# An antibody Fv against the phosphocarrier protein HPr

The target is HPr from Burkholderiaceae, a small phosphocarrier protein of the bacterial phosphotransferase system. The site of interest lies mainly on its β-strands and adjoining loops.

Target sequence: MAQALIEIGPKWGRYDTARAGEALAGAAGRFQSDIVVVANGRHANAKDAMSVVALRAKCGTRMQILSSGPDEDDALDSLASLLTQR

Starting Fv: VH: EVQLQQSGGELAKPGASVKMSCKSSGYTSPLLEMHWAKQAAGAGLEWIGYILVGFQYTAYNAAFKGKATLAADKSSSTAYMAAAALTSEDSAVYYCARNENGYLDYWGQGTTLTVSS VL: DVLMTQAPLTLPVSLGDQASISCRSSQASVDSDGVSYLEWYLQKPGQSPALLIYKASNLYSGVPDRFSGSGSGTDFTLKISRVEAEDLGVYYCFQSVDQLPTFGGGTKLEIK

Here is the predicted structure of the unmutated complex.
């Protein structure tokens, strides 16, 4: 299992909530690993757009990314890069 | 069909510790939440906490922080609840319940803990 | 924590009666998608709890349609249109959105 704690960057705030959830879920879906994101005292399957929306994450939110599987490090790096974009 | 099999009843002395298990049969996703609840004799259900079985992520009811510890072995699809510094107030039936789809649709049969006086 | 208050604590009925059980939360808790994550569970005598209703009003698979759930925000109701013997037991509401989950105190449905 791989994990990281990140702070969500300003690009996230440019999406409406549905598009943000779809973008994260699409990026996560490319990986075989299972991926969980944790924010605001809640967790979500990163591959499920509606679950991600329910976190109410926004620019500046601290988020934990948990990845487990054969490509867990690549998945972690990819999602951390996506979520911290400026 | 999913079934949750809990470990057998426990008899403990005050001050002791106990560890009980909850094994999920059938398919088990790493994203499975295993919830735990306490029901003292003649009382209602009290939520203890949950664990993501495939991850080391836990969340607890504040009343059970320091009393209960949740753990999981993802390779065996088994969740555990440990309780320490037992008193007679810890005597209860303890349930595990599985949440994969946003609700607790599968429950274990319960583990009875009796703490002697 | 969200406090869930159920009423009545004991509901005596005759078979075939309509029954109504209320659940009130101390905080309005609606997820960002506008859904009330409020569930109802029945614990029959000597058994584990079993799910009846999720998202306030959706019947779980296999639950008879004489059960219905309604409400939003802080006030929720479970109704049984015609009570049958298999419906007896203790009913619990349970909230699981935005806050750590909590159970209501229970409502015992019993025969007069």
């Amino acid at each position: 299992m791989a994990q990281a704690l990140i702070e969500i960057g300003p690009k996230w705030g440019r999406y409406d909530t549905a598009r943000a959830g779809e973008a994260l879920a699409g990026a996560a879906g490319r990986f075989q690993s299972d991926i969980v994101v944790v924010a605001n005292g809640r967790h979500a399957n990163a591959k499920d757009a509606m679950s991600v929306v329910a976190l109410r994450a926004k620019c500046g939110t601290r988020m934990q990314i948990l990845s487990s599987g054969p490509d867990e490090d690549d998945a972690l790096d990819s999602l951390a890069s996506l979520l911290t974009q400026r | 069909e999913v079934q949750l099999q809990q470990s057998g009843g426990e008899l403990a002395k005050p001050g002791a510790s106990v560890k009980m298990s909850c094994k999920s049969s059938g398919y088990t996703s790493p994203l499975l939440e295993m919830h735990w609840a306490k029901q003292a004799a003649g009382a209602g259900l009290e939520w203890i906490g949950y664990i993501l079985v495939g991850f080391q992520y836990t969340a607890y009811n504040a009343a059970f922080k320091g009393k209960a510890t949740l753990a999981a072995d993802k390779s065996s699809s088994t969740a555990y609840m440990a309780a320490a510094a037992l008193t007679s107030e810890d005597s209860a039936v303890y349930y595990c319940a599985r949440n994969e789809n946003g609700y607790l649709d599968y429950w274990g049969q319960g583990t009875t803990l009796t703490v002697s006086s | 924590d969200v406090l869930m208050t159920q009423a009545p604590l004991t509901l005596p009925v005759s078979l075939g009666d309509q029954a109504s059980i209320s659940c009130r939360s101390s905080q309005a808790s609606v997820d960002s998608d506008g859904v009330s994550y409020l569930e109802w569970y029945l614990q029959k005598p000597g058994q584990s709890p079993a799910l009846l209703i999720y998202k306030a009003s959706n019947l779980y698979s296999g639950v008879p349609d004489r059960f219905s759930g309604s409400g939003s925000g802080t006030d929720f109701t479970l109704k049984i249109s015609r009570v049958e013997a298999e419906d007896l037991g203790v009913y619990y509401c349970f909230q699981s959105v935005d806050q750590l989950p909590t159970f209501g105190g229970g409502t015992k449905l019993e025969i007069k």

HC and LC mark the antibody's heavy and light chains, each numbered sequentially from its first residue. All structures and effects on binding here are computed, and none is measured. The model cannot place the starting Fv on HPr with confidence, so its residues have no dependable contacts.

## CDR-H1 and the light-chain loops

Trial 1 combines HC Leu31Ala in CDR-H1 with LC Ser32Asp in CDR-L1, trimming a hydrophobic side chain and adding a negative charge. By the model, this design is less likely to bind than the start. Its placement stays uncertain, so contacts offer no explanation.

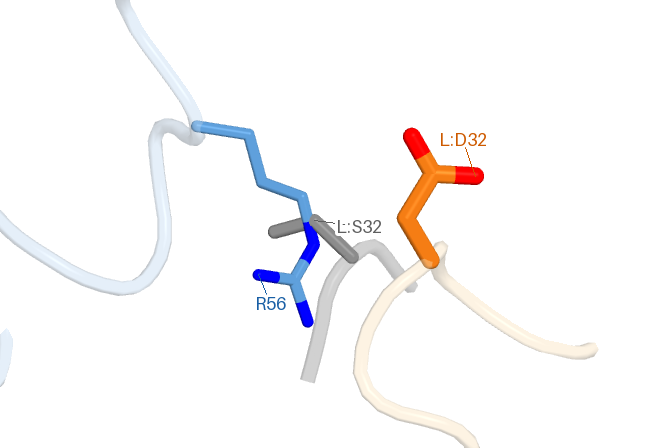
LC Ser32Asp near target Arg56, with the old binder laid onto the new pose, the old side chain gray, the new one orange and target residues blue. Dashes in these pictures mark polar contacts in a single prediction; the discussion ignores those that don't recur across predictions.

Trial 2 makes HC Pro30Lys/Glu33Ile and LC Ser32Lys/Asp98Tyr, removing two acids and adding two lysines. The more positive Fv is predicted to be less likely to bind, and it finds no settled position either.

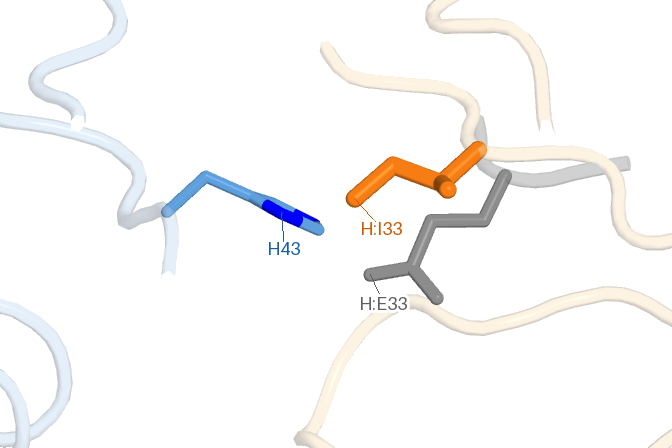
HC Glu33Ile with target His43.

## CDR-H2 and its neighbouring loops

In trial 3, HC Tyr50Ser/Phe55Leu removes two rings from CDR-H2, while LC Asp31Ala removes a charge from CDR-L1. The modelled chance of binding falls. Aromatic surface may be useful here, but there is no reliable complex to check that against.

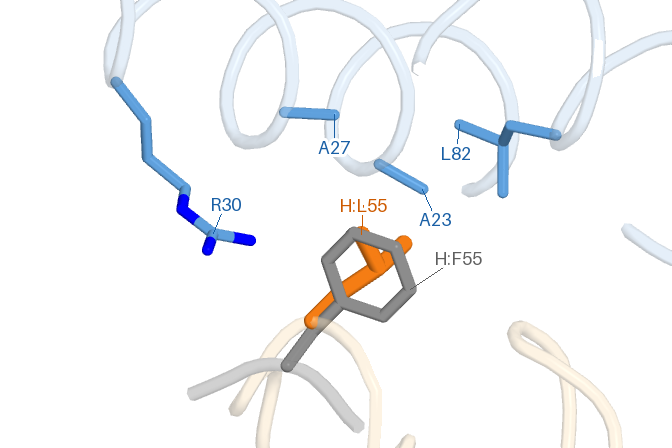
HC Phe55Leu near target Ala23, Ala27, Arg30 and Leu82, with the old binder superposed.

Trial 4, HC Tyr50Ser/Tyr57Phe, takes the ring from one tyrosine and the hydroxyl from another. The model rates binding as less likely, and the two effects cannot be separated.

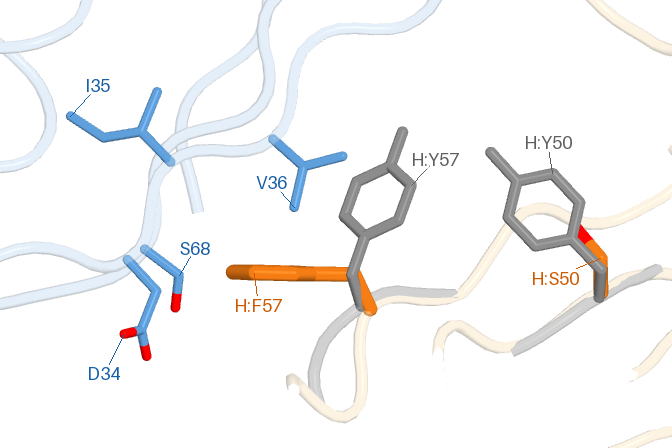
HC Tyr50Ser/Tyr57Phe near target Asp34, Ile35, Val36 and Ser68, with the old binder superposed.

Trial 5 enlarges two aromatics and puts β-branched residues at two other positions, through HC Pro30Val/Leu52Thr/Phe55Tyr/Tyr57Trp. This too is less likely to bind in the model, with the docking still unresolved.

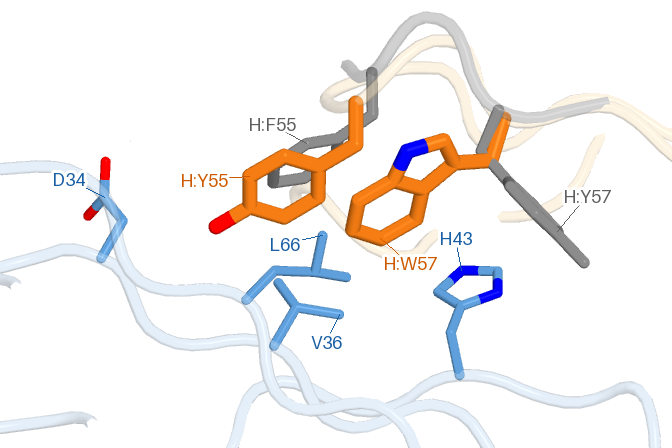
HC Phe55Tyr/Tyr57Trp near target Asp34, Val36, His43 and Leu66, with the old binder superposed.

Trial 6 brings in aliphatic side chains with HC Leu31Ile/Leu52Ile/Tyr57Leu and LC Asp98Leu. Binding is predicted to be less likely, and no trustworthy contacts emerge to say why.

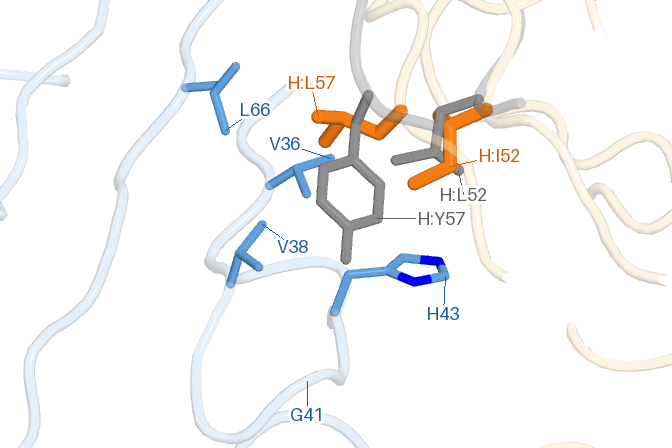
HC Leu52Ile/Tyr57Leu with target Val36, Val38, His43 and Leu66.

Trial 7 returns to HC Leu31Ala, now with the conservative LC Val35Ile. By the model, the pair is less likely to bind. Both designs with HC Ala31 have lost ground, which casts some suspicion on the short side chain, though neither has a clear pose.

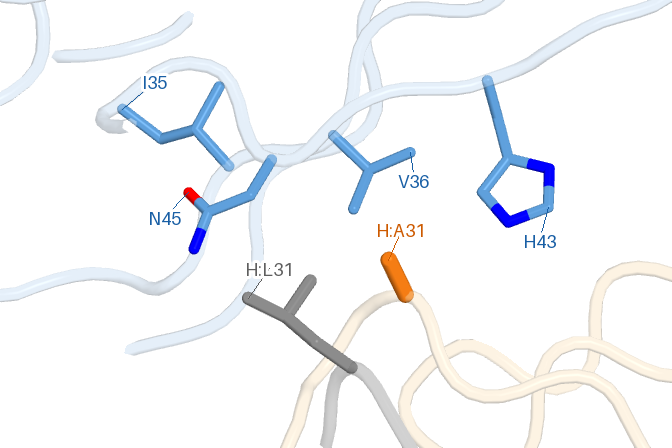
HC Leu31Ala with target Ile35, Val36, His43 and Asn45.

Trial 8 turns two acids into amides and a ring into a branched chain, with HC Glu33Gln/Phe55Ile and LC Asp98Gln. The computed likelihood of binding drops, and the orientation remains in doubt.

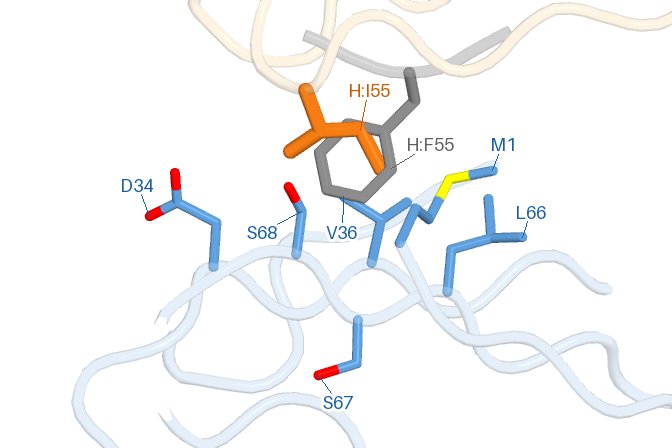
HC Phe55Ile with target Asp34, Val36, Leu66, Ser67 and Ser68.

Trial 9 makes one leucine larger and another smaller with HC Leu31Trp/Leu52Val, and adds LC Ser32Asn. The model finds it less likely to bind and cannot place it firmly. The starting Fv is still the best design so far.

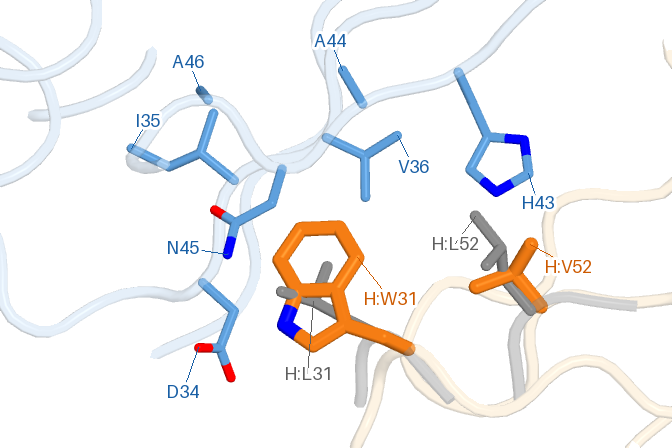
HC Leu31Trp/Leu52Val with target Asp34, Val36, His43 and Asn45.

## The light-chain loops and HC position 31

Trial 10, LC Tyr37Phe/Gln99Glu, removes a hydroxyl from CDR-L1 and adds an acid to CDR-L3. By the model, it is about as likely to bind as the start. A pose can now be read, with LC Glu99 against target Gly41 and LC Phe37 making no consistent contact, but neither change is kept.

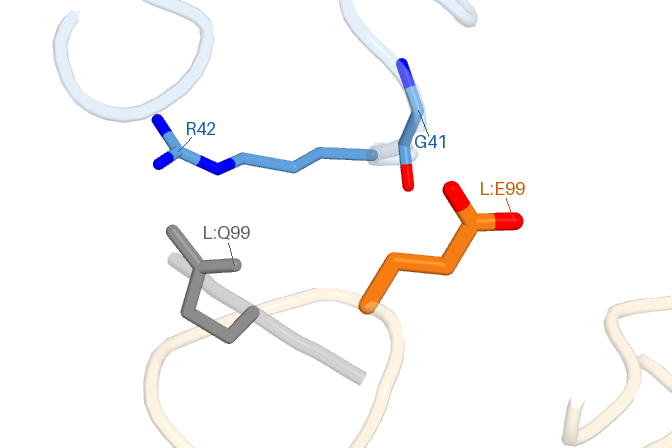
LC Gln99Glu near target Gly41 and Arg42, with the old binder superposed.

Trial 11 pairs HC Leu31Met with LC Ser32Arg, where neither original residue has a known partner. The design is more likely to bind, by the model, and becomes the best design so far, so both changes go forward. HC Met31 lies against target Val36 and Asn45, whereas LC Arg32 has no stable contact. That points to the methionine, whose flexible, unbranched chain may fit a surface that Leu, Ile, Ala and Trp suit less well. The trial does not isolate it, however.

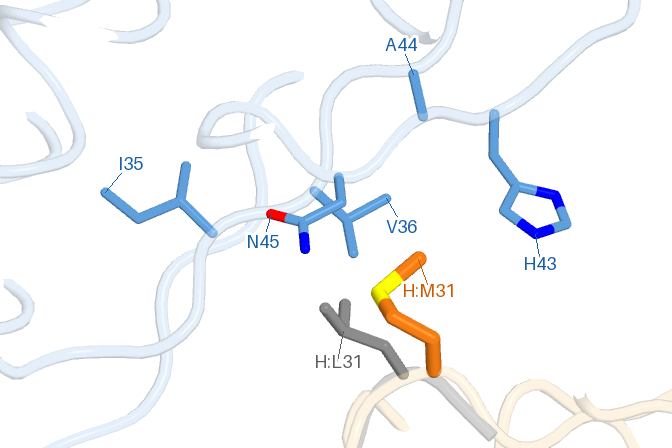
HC Leu31Met with target Val36, His43, Ala44 and Asn45.

Trial 12 makes HC Met31Leu/Tyr57Gly and LC Arg32Phe/Val97Ser. Beforehand, HC Met31 touches target Val36 and Asn45, and HC Tyr57 rests on target Val38 and Leu66. LC Val97 grazes target Arg42, and LC Arg32 has no regular partner. The model makes this design far less likely to bind and can no longer position it. Disturbing two hydrophobic contacts at once is a plausible cause, especially as glycine leaves nothing to replace the ring.

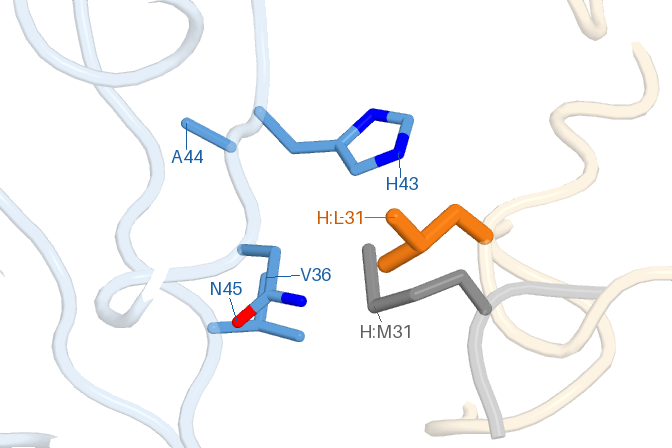
HC Met31Leu with target Val36, His43, Ala44 and Asn45.

In trial 13, HC Met31Ala shortens the side chain on target Val36 and Asn45, and LC Tyr37Phe alters one with no lasting contact. Binding becomes far less likely in the model, and the defined pose is lost. The LC change was part of the neutral trial 10, so the likelier cause is that alanine cannot fill the methionine's place. The design from trial 11 stays.

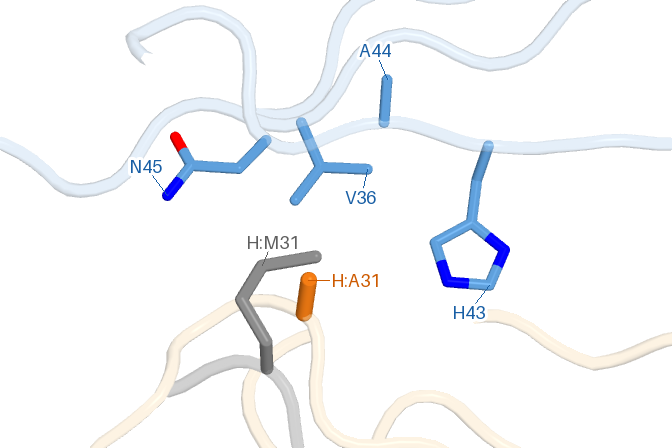
HC Met31Ala with target Val36, His43, Ala44 and Asn45.

## Around target Asp34, Arg42 and His43

Trial 14 combines HC Gly54His with LC Arg32Ser/Asp33Asn/Val97Asp. HC Gly54 and LC Arg32 make no persistent contact, while LC Asp33 brushes target Arg56 and LC Val97 brushes target Arg42. The model judges the result more likely to bind, and all four changes enter the best design so far.

HC His54 now sits against target Asp34 and hydrogen-bonds to it. LC Asp97 forms a salt bridge and a backbone hydrogen bond with target Arg42. LC Ser32 and Asn33 only skim target Val53 and Met50, respectively. The gain probably comes from giving two charged target residues complementary partners, though the credit cannot be divided. Doing well without LC Arg32 also supports HC Met31 as the useful change in trial 11.

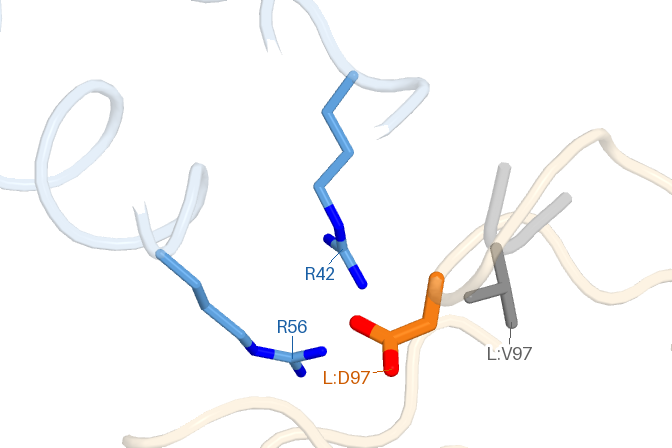
LC Val97Asp with target Arg42 and Arg56.

Trial 15 lengthens three side chains, with HC Leu52Phe and LC Val30Lys/Asp97Glu. HC Leu52 contacts target Val36 and His43, LC Val30 lightly touches target Arg56, and LC Asp97 holds target Arg42. This design is far less likely to bind, by the model, and is discarded. With no credible pose left, the causes are conjecture. Phenylalanine may crowd target His43, lysine may repel target Arg56, and glutamate may be too long to keep the salt bridge's geometry.

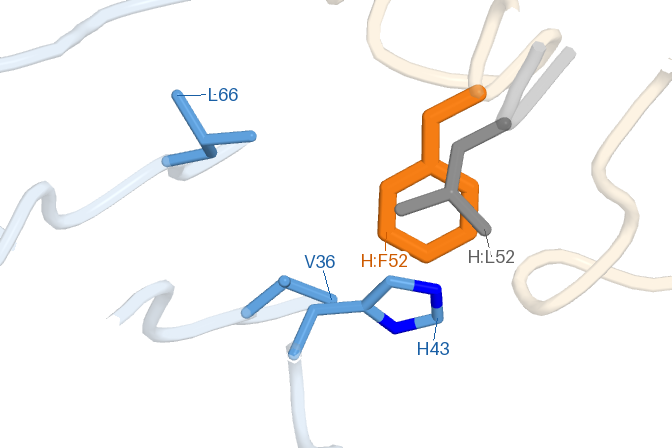
HC Leu52Phe with target Val36, His43 and Leu66.

Trial 16 is HC Glu33Ala/Leu52Ile/Tyr57Phe. HC Glu33 presses against and hydrogen-bonds to target His43, HC Leu52 touches target Val36 and His43, and HC Tyr57 covers target Val38 and Leu66. By the model, the new design is far more likely to bind, and all three changes are kept.

HC Ala33 only grazes target His43, and HC Ile52 stays against that histidine while leaving target Val36. HC Phe57 keeps the tyrosine's contacts and adds target Gln64. Elsewhere, HC Tyr50 loses its packing and hydrogen bond with target His43, HC Met31 gains a backbone hydrogen bond to it, and LC Tyr37 comes to rest on target Arg42.

Removing a carboxylate and a hydroxyl may lower the cost of burying this surface and let the loops settle differently. No single change can be credited. HC Phe57 and Ile52 appeared in the unsuccessful trials 4 and 6, so their value may depend on the surrounding residues.

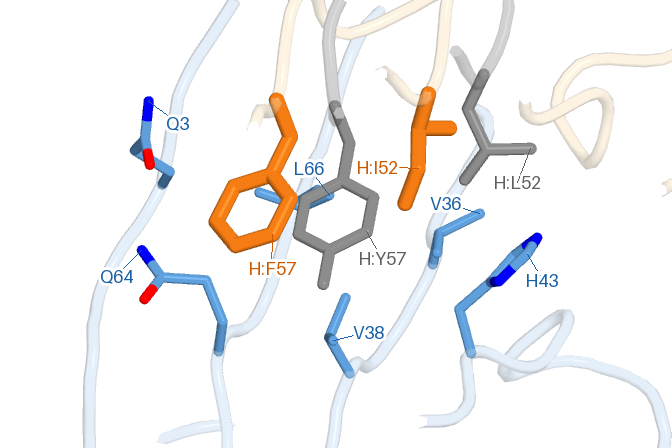
HC Leu52Ile/Tyr57Phe with target Val36, Val38, His43, Gln64 and Leu66.

## The whole interface

The best design overall comes from trial 16 and carries HC Leu31Met/Glu33Ala/Leu52Ile/Gly54His/Tyr57Phe and LC Asp33Asn/Val97Asp. It is predicted to be far more likely to bind than the start, although the modelled interface is only moderately certain.

Final Fv: VH: EVQLQQSGGELAKPGASVKMSCKSSGYTSPMLAMHWAKQAAGAGLEWIGYIIVHFQFTAYNAAFKGKATLAADKSSSTAYMAAAALTSEDSAVYYCARNENGYLDYWGQGTTLTVSS VL: DVLMTQAPLTLPVSLGDQASISCRSSQASVDSNGVSYLEWYLQKPGQSPALLIYKASNLYSGVPDRFSGSGSGTDFTLKISRVEAEDLGVYYCFQSDDQLPTFGGGTKLEIK

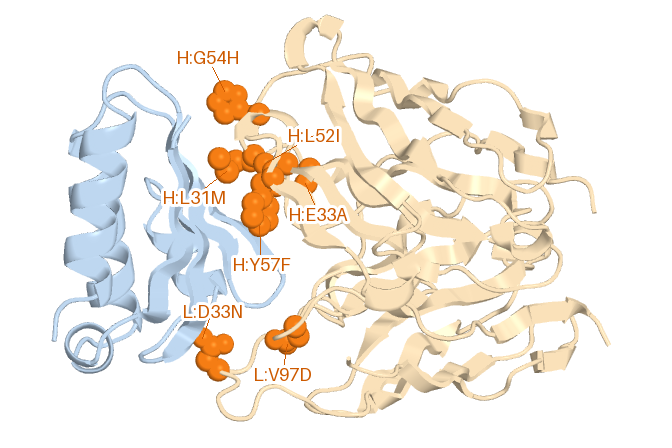
The final complex, with the target pale blue, the binder pale orange and side chains that differ from the start as orange spheres.

On the strands, the predictions favor hydrophobic cover from the heavy chain. HC Met31 lies on target Val36, Ala44 and Asn45, and is the best-supported choice. HC Phe55 spans target Asp34, Val36 and Leu66 through Ser68, while HC Phe57 covers target Val38, Gln64 and Leu66. Beside target His43, the favored combination is a small residue at HC 33 and a medium aliphatic one at HC 52.

For the charged residues, the predictions favor complementary partners. Target Asp34 takes a hydrogen bond from HC His54 and packing from HC Pro30. LC Asp97 forms salt bridges with both target Arg42 and Arg56. Backbone hydrogen bonds link LC Val35, Ser96 and Asp98 to target Arg56, Arg42 and Asn40, respectively.

The predictions disfavor replacing HC Met31, stripping the rings from HC 55 or 57, and the combination of a bulky HC 52, a positive LC 30 and a longer acid at LC 97. Each of these warnings comes from changes made in groups, so it is less certain for any one position.